# Reading a minibinder's interface with a cyclophilin-like protein

The target is a cyclophilin TM1367-like domain-containing protein from unclassified Pelagibacteraceae.

Target sequence: MSILIKCIYFVIMKLLVNNKTIDISLLDTKTAHIISKSIEFSSLISTWGDEIYFKTPIKGIKLEENARDTMEFGEIAYWVEGNSIAIGFGKTPASINKEIRLVSKVNIWAKFDTKNNNIDFFKSIQEGSLIKLIN

Starting minibinder sequence: NQEEEEEVLSLEEFIKKMEKIMKAAMERMMRRMERLLEESQNMTEEEQEEMMEAFIEEIEQFLLKLMSFYQRYEERRRRRQQ

The predicted pose of the binder on its target:
């Protein structure tokens, strides 16, 4: 059962980092469902070029059929091998062109509004910053 | 078909790129360790252990990132040789 009006019927989750709250909208995926049942938790930010990622306590997420090794800014990914949530906002060491390219295929499971959460904010996030995933 | 011909670094170029990434990461990790040690002066022994475990996990995640990065390079290099 998909929700036709995503902003009205979504379970709205939030990322808290650097005194900012980022509202995220879940996609209708197995990964999103598992993550939504596993919150709330906190973690520490790691960086990989213009990608932040952080470990989760979640187990059992598997690569989905539509997984890909590129993403767009505004998407939120899950990196299965690292059991980590990832957000790409520019070039990484794996990028050859201007695309946001990851080291592995990832599951895209959520999105955020890029008008209120711009690239410069993500570039300002330092390694070791505390991030929380909450309701 | 714009995505068929991607540039593949030579092995030497790739190793130099890995060395730069590792050096920068080691420097950042050393600075974070120094800050954690300073902060630990106000922590219980249990809190210190938890913080150190979290830091070790970050190092493990970075190493996994590097391994995946190397594996991606090897797969691309292998395809170019065919």
């Amino acid at each position: 059962m998909s929700i036709l009006i995503k902003c009205i019927y979504f379970v709205i989750m939030k990322l808290l980092v650097n005194n900012k709250t980022i509202d995220i909208s879940l996609l209708d995926t197995k990964t999103a469902h598992i993550i939504s049942k596993s919150i709330e938790f906190s973690s520490l930010i790691s960086t990989w070029g213009d990608e932040i990622y952080f470990k989760t306590p979640i187990k059992g997420i598997k690569l989905e059929e539509n997984a890909r090794d590129t993403m767009e800014f505004g998407e939120i990914a899950y990196w299965v091998e690292g059991n980590s949530i990832a957000i790409g906002f520019g070039k990484t060491p794996a990028s050859i062109n201007k695309e946001i390219r990851l080291v592995s295929k990832v599951n895209i499971w959520a999105k955020f509004d890029t008008k209120n959460n711009n690239i410069d904010f993500f570039k300002s996030i330092q390694e070791g910053s505390l991030i929380k995933l909450i309701n | 078909n714009q995505e068929e011909e991607e540039e593949v670094l030579s092995l030497e170029e790739f190793i130099k790129k890995m060395e730069k990434i590792m050096k920068a990461a080691m420097e950042r990790m050393m600075r974070r360790m120094e800050r954690l040690l300073e902060e630990s002066q106000n922590m219980t022994e249990e809190e210190q252990e938890e913080m150190m475990e979290a830091f070790i996990e970050e190092i493990e995640q970075f190493l996994l990132k590097l391994m995946s990065f190397y594996q991606r390079y090897e797969e691309r290099r292998r395809r170019r040789q065919q």

Every structure and binding effect described here is computed rather than measured.

## 1. E57D/F62Q

Problem: In the binder's third helix, Phe62 packs against the target's Trp48, while Glu57 has no lasting contact. How does E57D/F62Q alter the way the binder recognises the target?

Solution: Predicted recognition worsens sharply, and no reliable bound arrangement emerges. Trading an aromatic ring for a polar amide beside tryptophan is the likelier cause, though the replacements are not tested separately. The starting design stays.

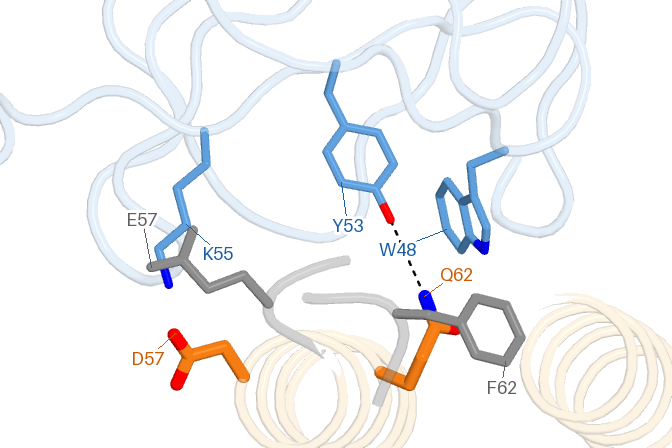
F62Q and E57D near the target's Trp48, Tyr53 and Lys55, with old side chains gray, new ones orange and target residues blue. Only one of the repeated predictions is pictured each time, with dashes for its possible hydrogen bonds; the discussion ignores those that don't recur across predictions.

## 2. E7V/Q61E

Problem: The binder's Glu7, in the first helix, grazes the target's Ile96. Gln61, in the third, rests on target Lys55 and hydrogen-bonds to Ser84 and the Gly82 backbone. Should we expect E7V/Q61E to leave binding intact, or change it?

Solution: The prediction is a large change for the worse. Val7 still grazes Ile96, and Glu61 keeps Lys55 but loses both hydrogen bonds. A carboxylate cannot donate hydrogen bonds, and its charge may be costly here without those partners.

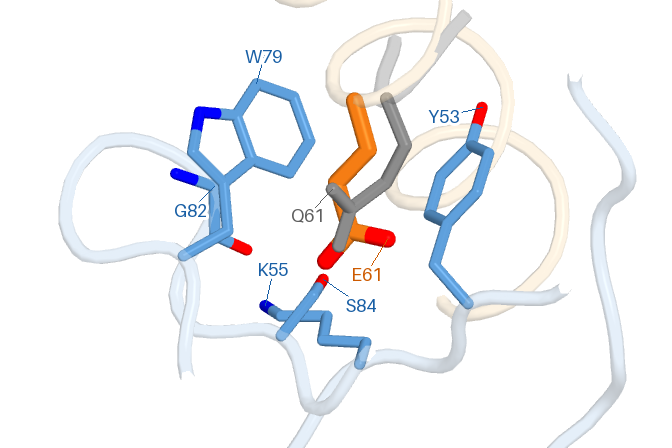
Q61E with the target's Lys55, Gly82 and Ser84.

## 3. E6Q/E58D

Problem: The binder's Glu6 brushes the target's Ile96, and Glu58 lies against Leu44 on a target strand. Is the E6Q/E58D variant predicted to bind more strongly?

Solution: No, it is predicted to bind more weakly. Gln6 has no lasting contact, and the shorter Asp58 only skims Leu44 and Ser46. Aspartate keeps the negative charge while offering less packing and favouring helices less, which may contribute.

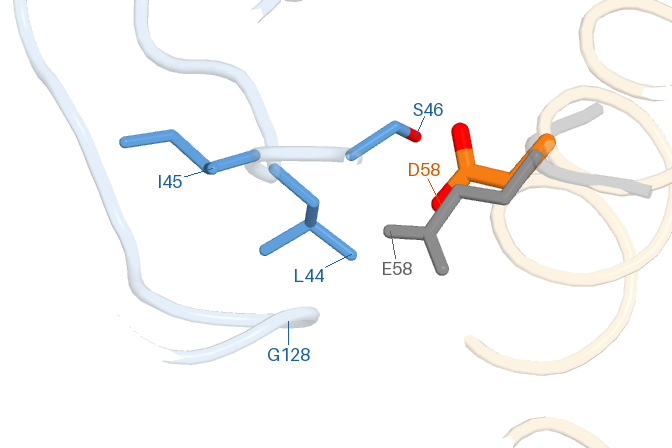
E58D beside the target's Leu44 and Ser46.

## 4. E58D/F69D

Problem: In the binder's third helix, Glu58 meets target Leu44, and Phe69 nestles among target Trp48, Pro93, Ala94 and Val103. Describe the change in predicted affinity resulting from E58D/F69D.

Solution: Predicted affinity falls steeply, with no dependable placement of the binder. E58D also appears in the previous, milder loss, so suspicion falls on Asp69, which would bring a charge into a hydrophobic patch.

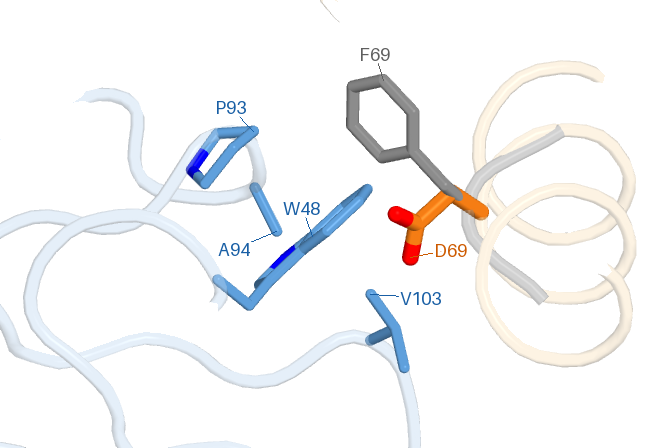
F69D, overlaid on the earlier pose, with the target's Trp48, Pro93, Ala94 and Val103.

## 5. I21M/R28S

Problem: In the binder's second helix, Ile21 packs on the target's Trp48 and Pro93, and Arg28 forms a salt bridge with target Glu127. Would you expect I21M/R28S to destabilise the complex?

Solution: Yes, the complex is likely much less stable, and its geometry becomes uncertain. Serine cannot form the salt bridge, and flexible methionine may fit less snugly than branched isoleucine. Either could be responsible.

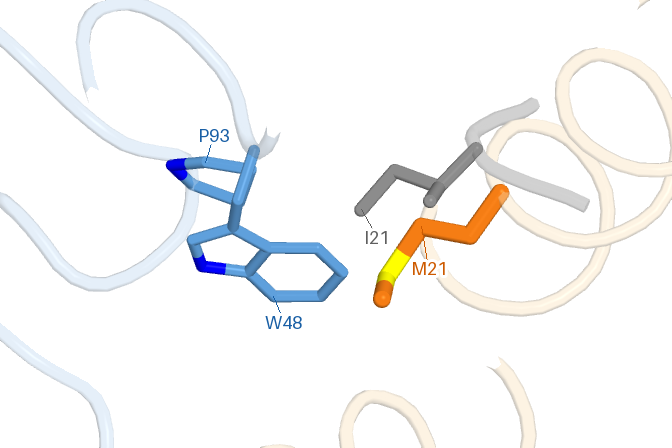
I21M, overlaid on the earlier pose, with the target's Trp48 and Pro93.

## 6. K17I/R28M/E58N

Problem: The binder's Lys17, in the second helix, packs on target Pro93 and hydrogen-bonds to its backbone. Arg28 pairs with target Glu127, and Glu58 touches Leu44. Does K17I/R28M/E58N disrupt association?

Solution: Yes, predicted association is severely disrupted. Ile17 only brushes Pro93, Met28 meets Glu127 without a salt bridge, and Asn58 grazes Ser46. The binder's Arg32 takes up the bridge, but Phe69 slips off target Val103 and Arg72 stops packing on Arg101. Losing two polar anchors plausibly loosens the interface.

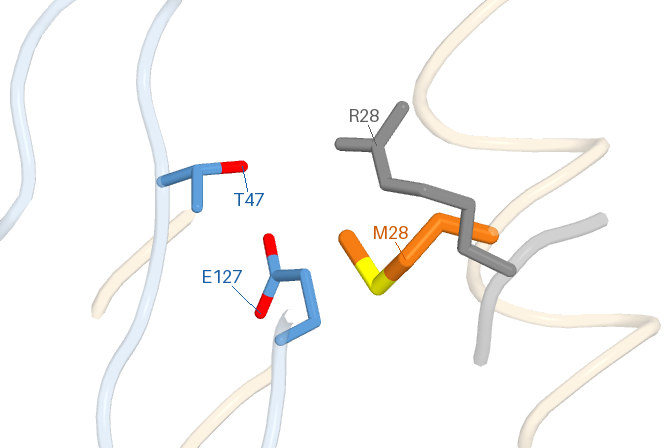
R28M near the target's Thr47 and Glu127.

## 7. E6M/I21E/R32N

Problem: The binder's Glu6 skims target Ile96, Ile21 covers Trp48 and Pro93, and Arg32, in the second helix, lies on target Glu127 and Gly128. How does E6M/I21E/R32N alter recognition?

Solution: Predicted recognition worsens greatly. Met6 finds no steady partner, and Asn32 scarcely reaches Glu127. Glu21 still packs on Trp48 and Pro93, but holding a charge against these nonpolar rings is probably costly. The binder's Glu58 and Phe69 also lose Leu44 and Val103, respectively.

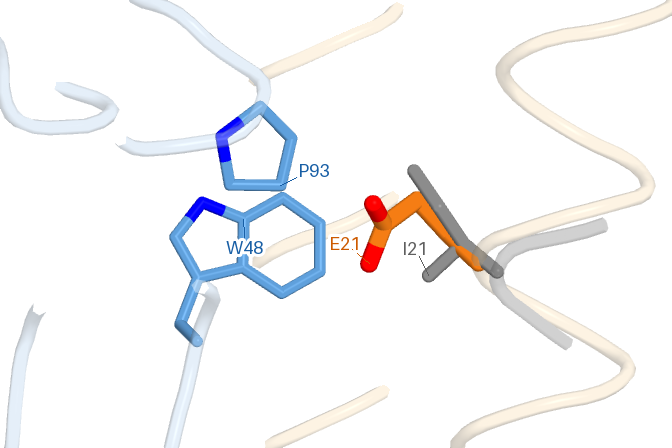
I21E against the target's Trp48 and Pro93.

## 8. R28K/R32M

Problem: The binder's Arg28 and Arg32 both lie against the target's Glu127, with Arg28 supplying the salt bridge. Should we expect R28K/R32M to leave binding intact, or change it?

Solution: It is predicted to change greatly for the worse, leaving no trustworthy pose. Lysine keeps the charge but may not reproduce arginine's reach and hydrogen-bond geometry. Met32 could share the blame.

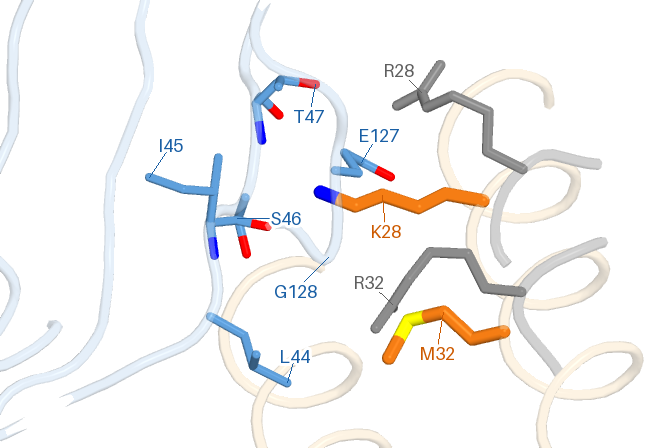
R28K and R32M, overlaid on the earlier pose, near the target's Glu127 and Gly128.

## 9. A54K/L64F/R72H

Problem: Along the binder's third helix, Ala54 grazes target Leu44, Leu64 packs on Trp79 and Glu81, and Arg72 forms a salt bridge with target Asp69 while lying against the like-charged Arg101. Is A54K/L64F/R72H predicted to bind more strongly?

Solution: No, predicted binding is far weaker, although binder Gln61 gains contact with target Tyr53. Lys54 just reaches Ser42, Phe64 keeps only Trp79, and His72 brushes Asp69, Val103 and Ser104. Short, mostly neutral histidine loses the salt bridge, one plausible cause.

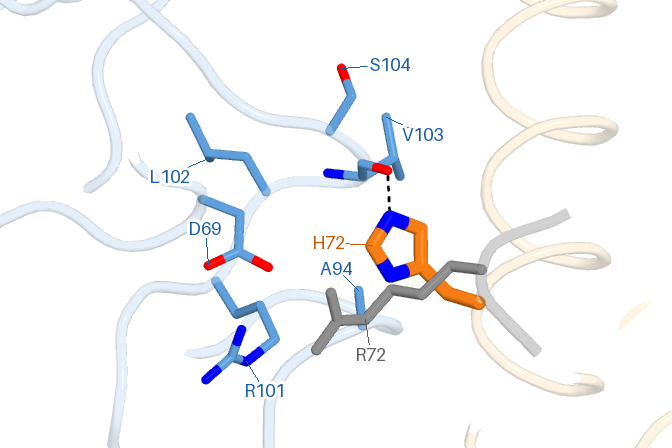
R72H among the target's Asp69, Arg101, Val103 and Ser104.

## 10. F62Y/F69Y

Problem: The binder's Phe62 and Phe69 both meet target Trp48, and Phe69 also touches Pro93, Ala94 and Val103. Describe the change in predicted affinity resulting from F62Y/F69Y.

Solution: Predicted affinity holds roughly steady. Both rings keep their partners, and Tyr69 adds a hydrogen bond to the Pro93 backbone, which may merely repay the cost of taking a hydroxyl out of water. The variant is not carried forward.

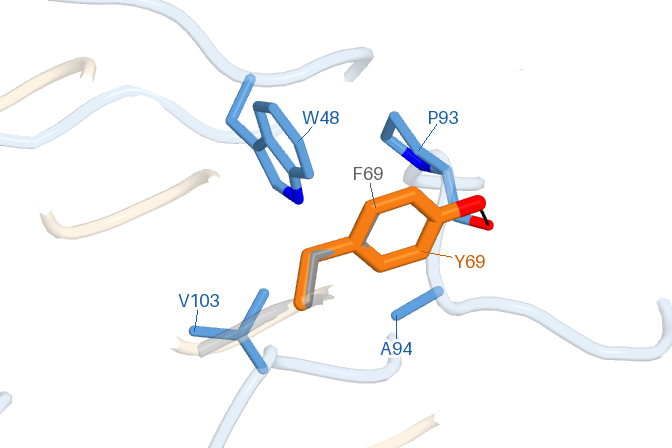
F69Y with the target's Trp48, Pro93, Ala94 and Val103.

## 11. R32W/L66V

Problem: The binder's Arg32 lies over target Glu127 and Gly128, and Leu66, in the third helix, packs on Trp48. Would you expect R32W/L66V to destabilise the complex?

Solution: Yes, the model suggests strong destabilisation and gives no convincing bound arrangement. Tryptophan may be too bulky at position 32, while valine is shorter than leucine and may fail to reach Trp48.

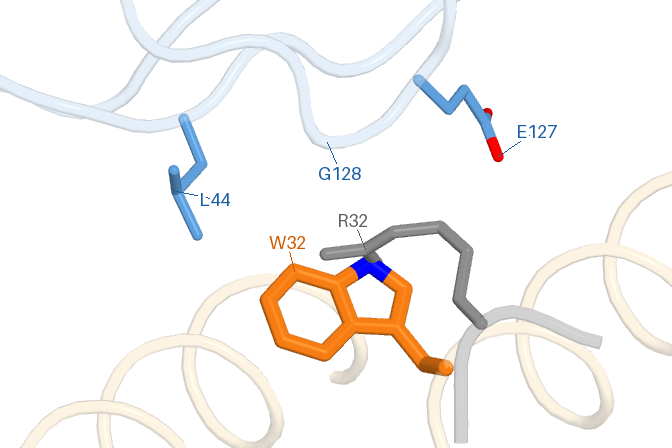
R32W, overlaid on the earlier pose, near the target's Leu44, Glu127 and Gly128.

## 12. S68Q/F69L

Problem: The binder's Ser68 touches target Val103, and neighbouring Phe69 sits against Trp48, Pro93, Ala94 and Val103. Does S68Q/F69L disrupt association?

Solution: No, predicted association is promoted, and this becomes the best design so far. Gln68 hydrogen-bonds to target Trp79 and packs on Trp79, Glu81 and Val103. Leu69 gives up only Val103, and binder Glu58 leaves Leu44. Glutamine's extra reach probably helps, while leucine keeps the patch hydrophobic.

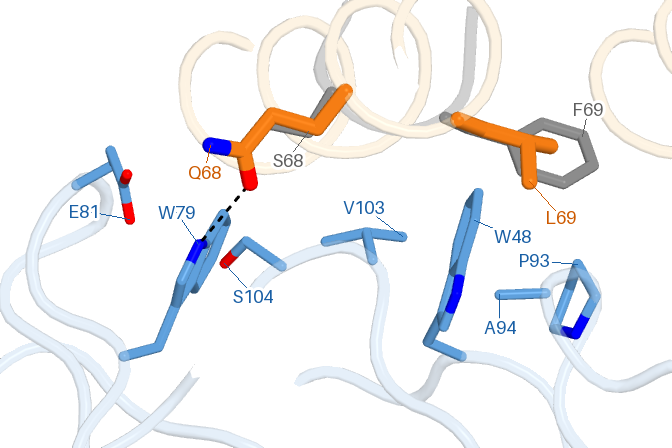
S68Q and F69L with the target's Trp48, Trp79, Pro93 and Val103.

## 13. L66A/R72Y

Problem: In the design carrying S68Q/F69L, Leu66 packs on target Trp48, and Arg72 pairs with Asp69 beside Arg101. How does L66A/R72Y alter recognition?

Solution: Predicted recognition worsens, so neither replacement is kept. Ala66 hardly reaches Trp48, and Tyr72 rests on Arg101 without the salt bridge. Relieving the repulsion between arginines apparently does not offset these losses.

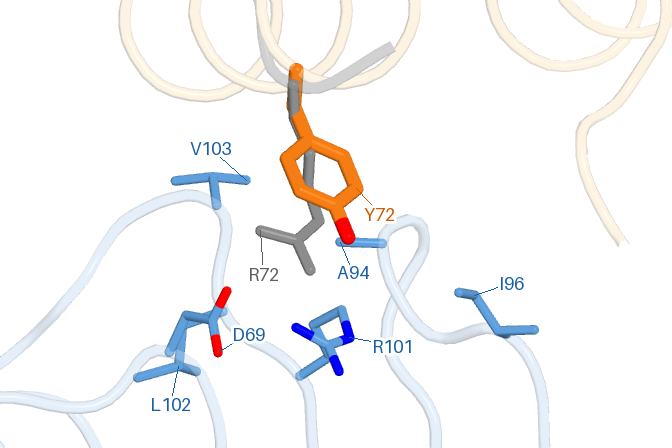
R72Y near the target's Asp69 and Arg101.

## 14. R32V/E58S

Problem: The binder's Arg32 now only skims target Leu44, Glu127 and Gly128, and Glu58 sits near the like-charged Glu127. Should we expect R32V/E58S to leave binding intact, or change it?

Solution: The predicted change is for the better, and both replacements join the best design so far. Val32 packs on Glu127 and Gly128, Ser58 lightly touches Ser46, and binder Arg28 gains a hydrogen bond to target Thr47. Compact valine and the removal of a repelling charge may let the surfaces settle together.

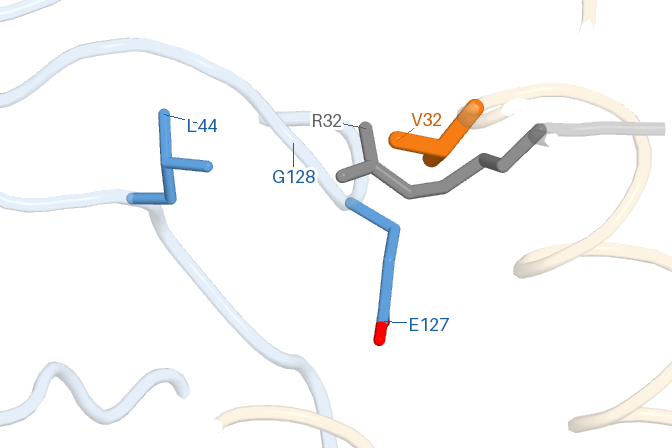
R32V beside the target's Leu44, Glu127 and Gly128.

## 15. E6K/V32E/E57D

Problem: In this updated binder, Glu6 packs on target Ile96, Val32 covers Glu127 and Gly128, and Glu57 grazes Lys55. Is E6K/V32E/E57D predicted to bind more strongly?

Solution: No, it appears to bind more weakly, in a different modelled pose, and is set aside. Lys6 and Asp57 have no lasting contacts. Glu32 instead hydrogen-bonds to target Tyr53 and packs on Tyr53 and Trp79. Repulsion from Glu127 may drive the shift.

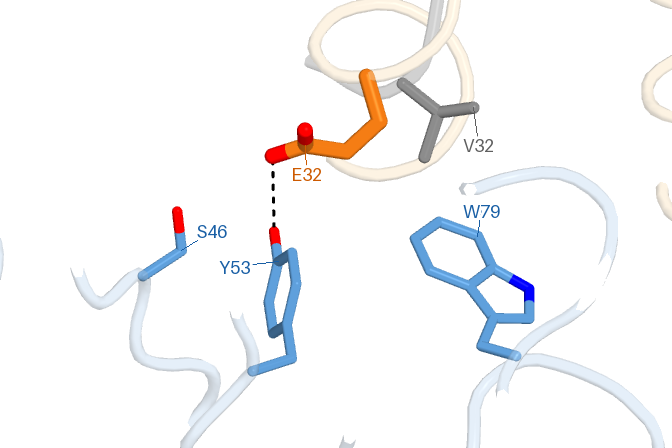
V32E, with the old binder overlaid on the new pose, near the target's Ser46, Tyr53 and Trp79.

## 16. M29K/A54L/Q61P

Problem: The binder's Met29, in the second helix, brushes target Glu127, and Ala54 brushes Leu44. Gln61 packs on target Tyr53 and Lys55 and hydrogen-bonds to Gly82 and Ser84. Describe the change in predicted affinity resulting from M29K/A54L/Q61P.

Solution: Predicted affinity rises, making this the best design so far. Lys29 forms a salt bridge with Glu127 and a hydrogen bond to Ser46. Leu54 spreads over Ser42, Ser43 and Leu44, and Pro61 packs on Tyr53, Lys55 and Trp79. Binder Glu60 now pairs with Lys55 and Gln68 bonds to Ser104, while Leu64 leaves Glu81.

Proline often strains helices, and Gln61's hydrogen bonds are gone, but the added packing and charge pairing seem to compensate. No single replacement can be credited.

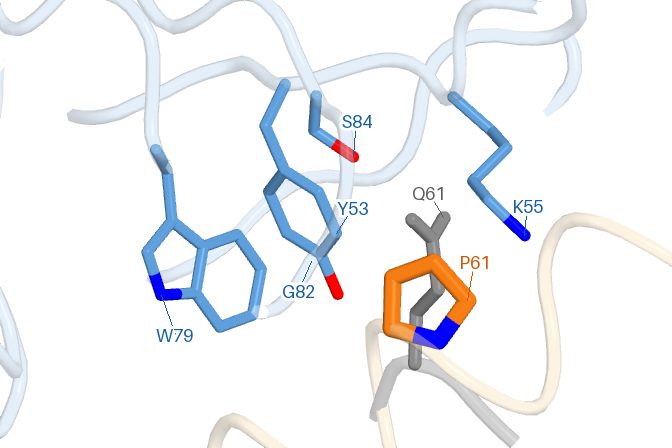
Q61P with the target's Tyr53, Lys55 and Trp79.

## 17. E3L/E60D/L64Q

Problem: The binder's Glu3, in the first helix, has no steady partner, Glu60 forms a salt bridge with target Lys55, and Leu64 packs on Trp79. Would you expect E3L/E60D/L64Q to destabilise the complex?

Solution: No, predicted stability stays about the same, and the variant is not kept. Leu3 and the shorter Asp60 make no lasting contacts, and binder Gln68 stops packing on Trp79. Gln64 meets both Trp79 and Glu81, perhaps balancing those losses.

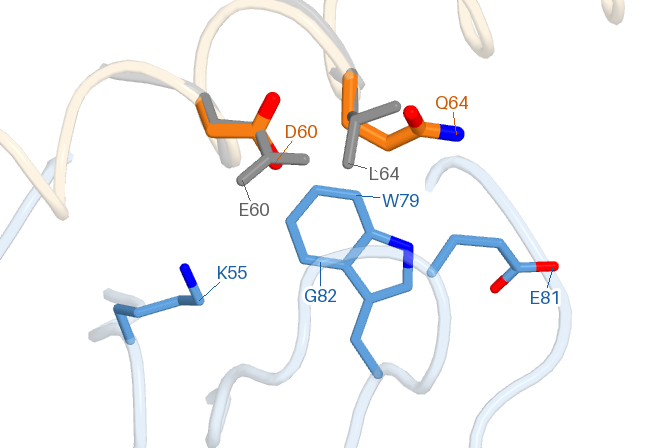
L64Q and E60D near the target's Lys55, Trp79 and Glu81.

## What this target wants from a binder

The best design overall comes from variant 16 and carries M29K/R32V/A54L/E58S/Q61P/S68Q/F69L. It is predicted to bind far better than the starting design, with a confidently modelled interface.

Final sequence: NQEEEEEVLSLEEFIKKMEKIMKAAMERKMRVMERLLEESQNMTEEEQEEMMELFIESIEPFLLKLMQLYQRYEERRRRRQQ

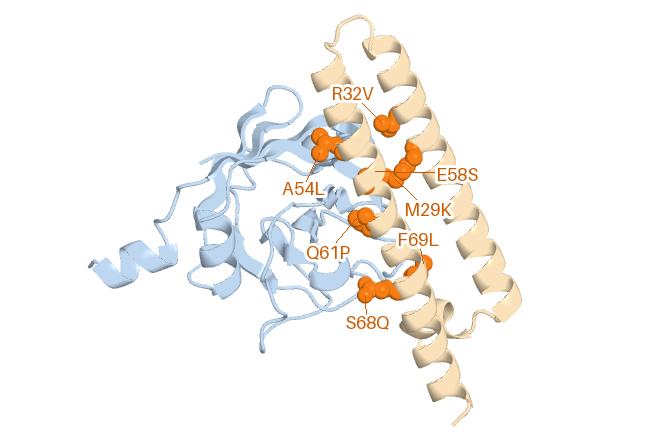
The final complex, with the target pale blue, the binder pale orange and side chains that differ from the start as orange spheres.

The predictions favour hydrophobic cover for the target's Trp48 and Pro93, supplied by binder Ile21, Leu66 and a leucine or aromatic ring at 69. The binder's Lys17 holds the Pro93 backbone. Lys65, never replaced, packs on target Trp48, Tyr53, Trp79 and Val103 while pairing with Glu51, and binder Pro61, Leu64 and Gln68 surround Trp79.

Around this core, they favour binder Arg28 and Lys29 facing target Glu127, compact Val32 and neutral Ser58 nearby, Leu54 on the Ser42–Leu44 strand, and Arg72 facing target Asp69. The Glu60 salt bridge appears dispensable.

Since replacements always come in groups, individual preferences remain inferences. The predictions argue against acidic side chains at binder positions 21, 32, 61 and 69, a polar amide at 62, tryptophan at 32, a smaller residue at 66, and giving up the arginine at 28 or 72.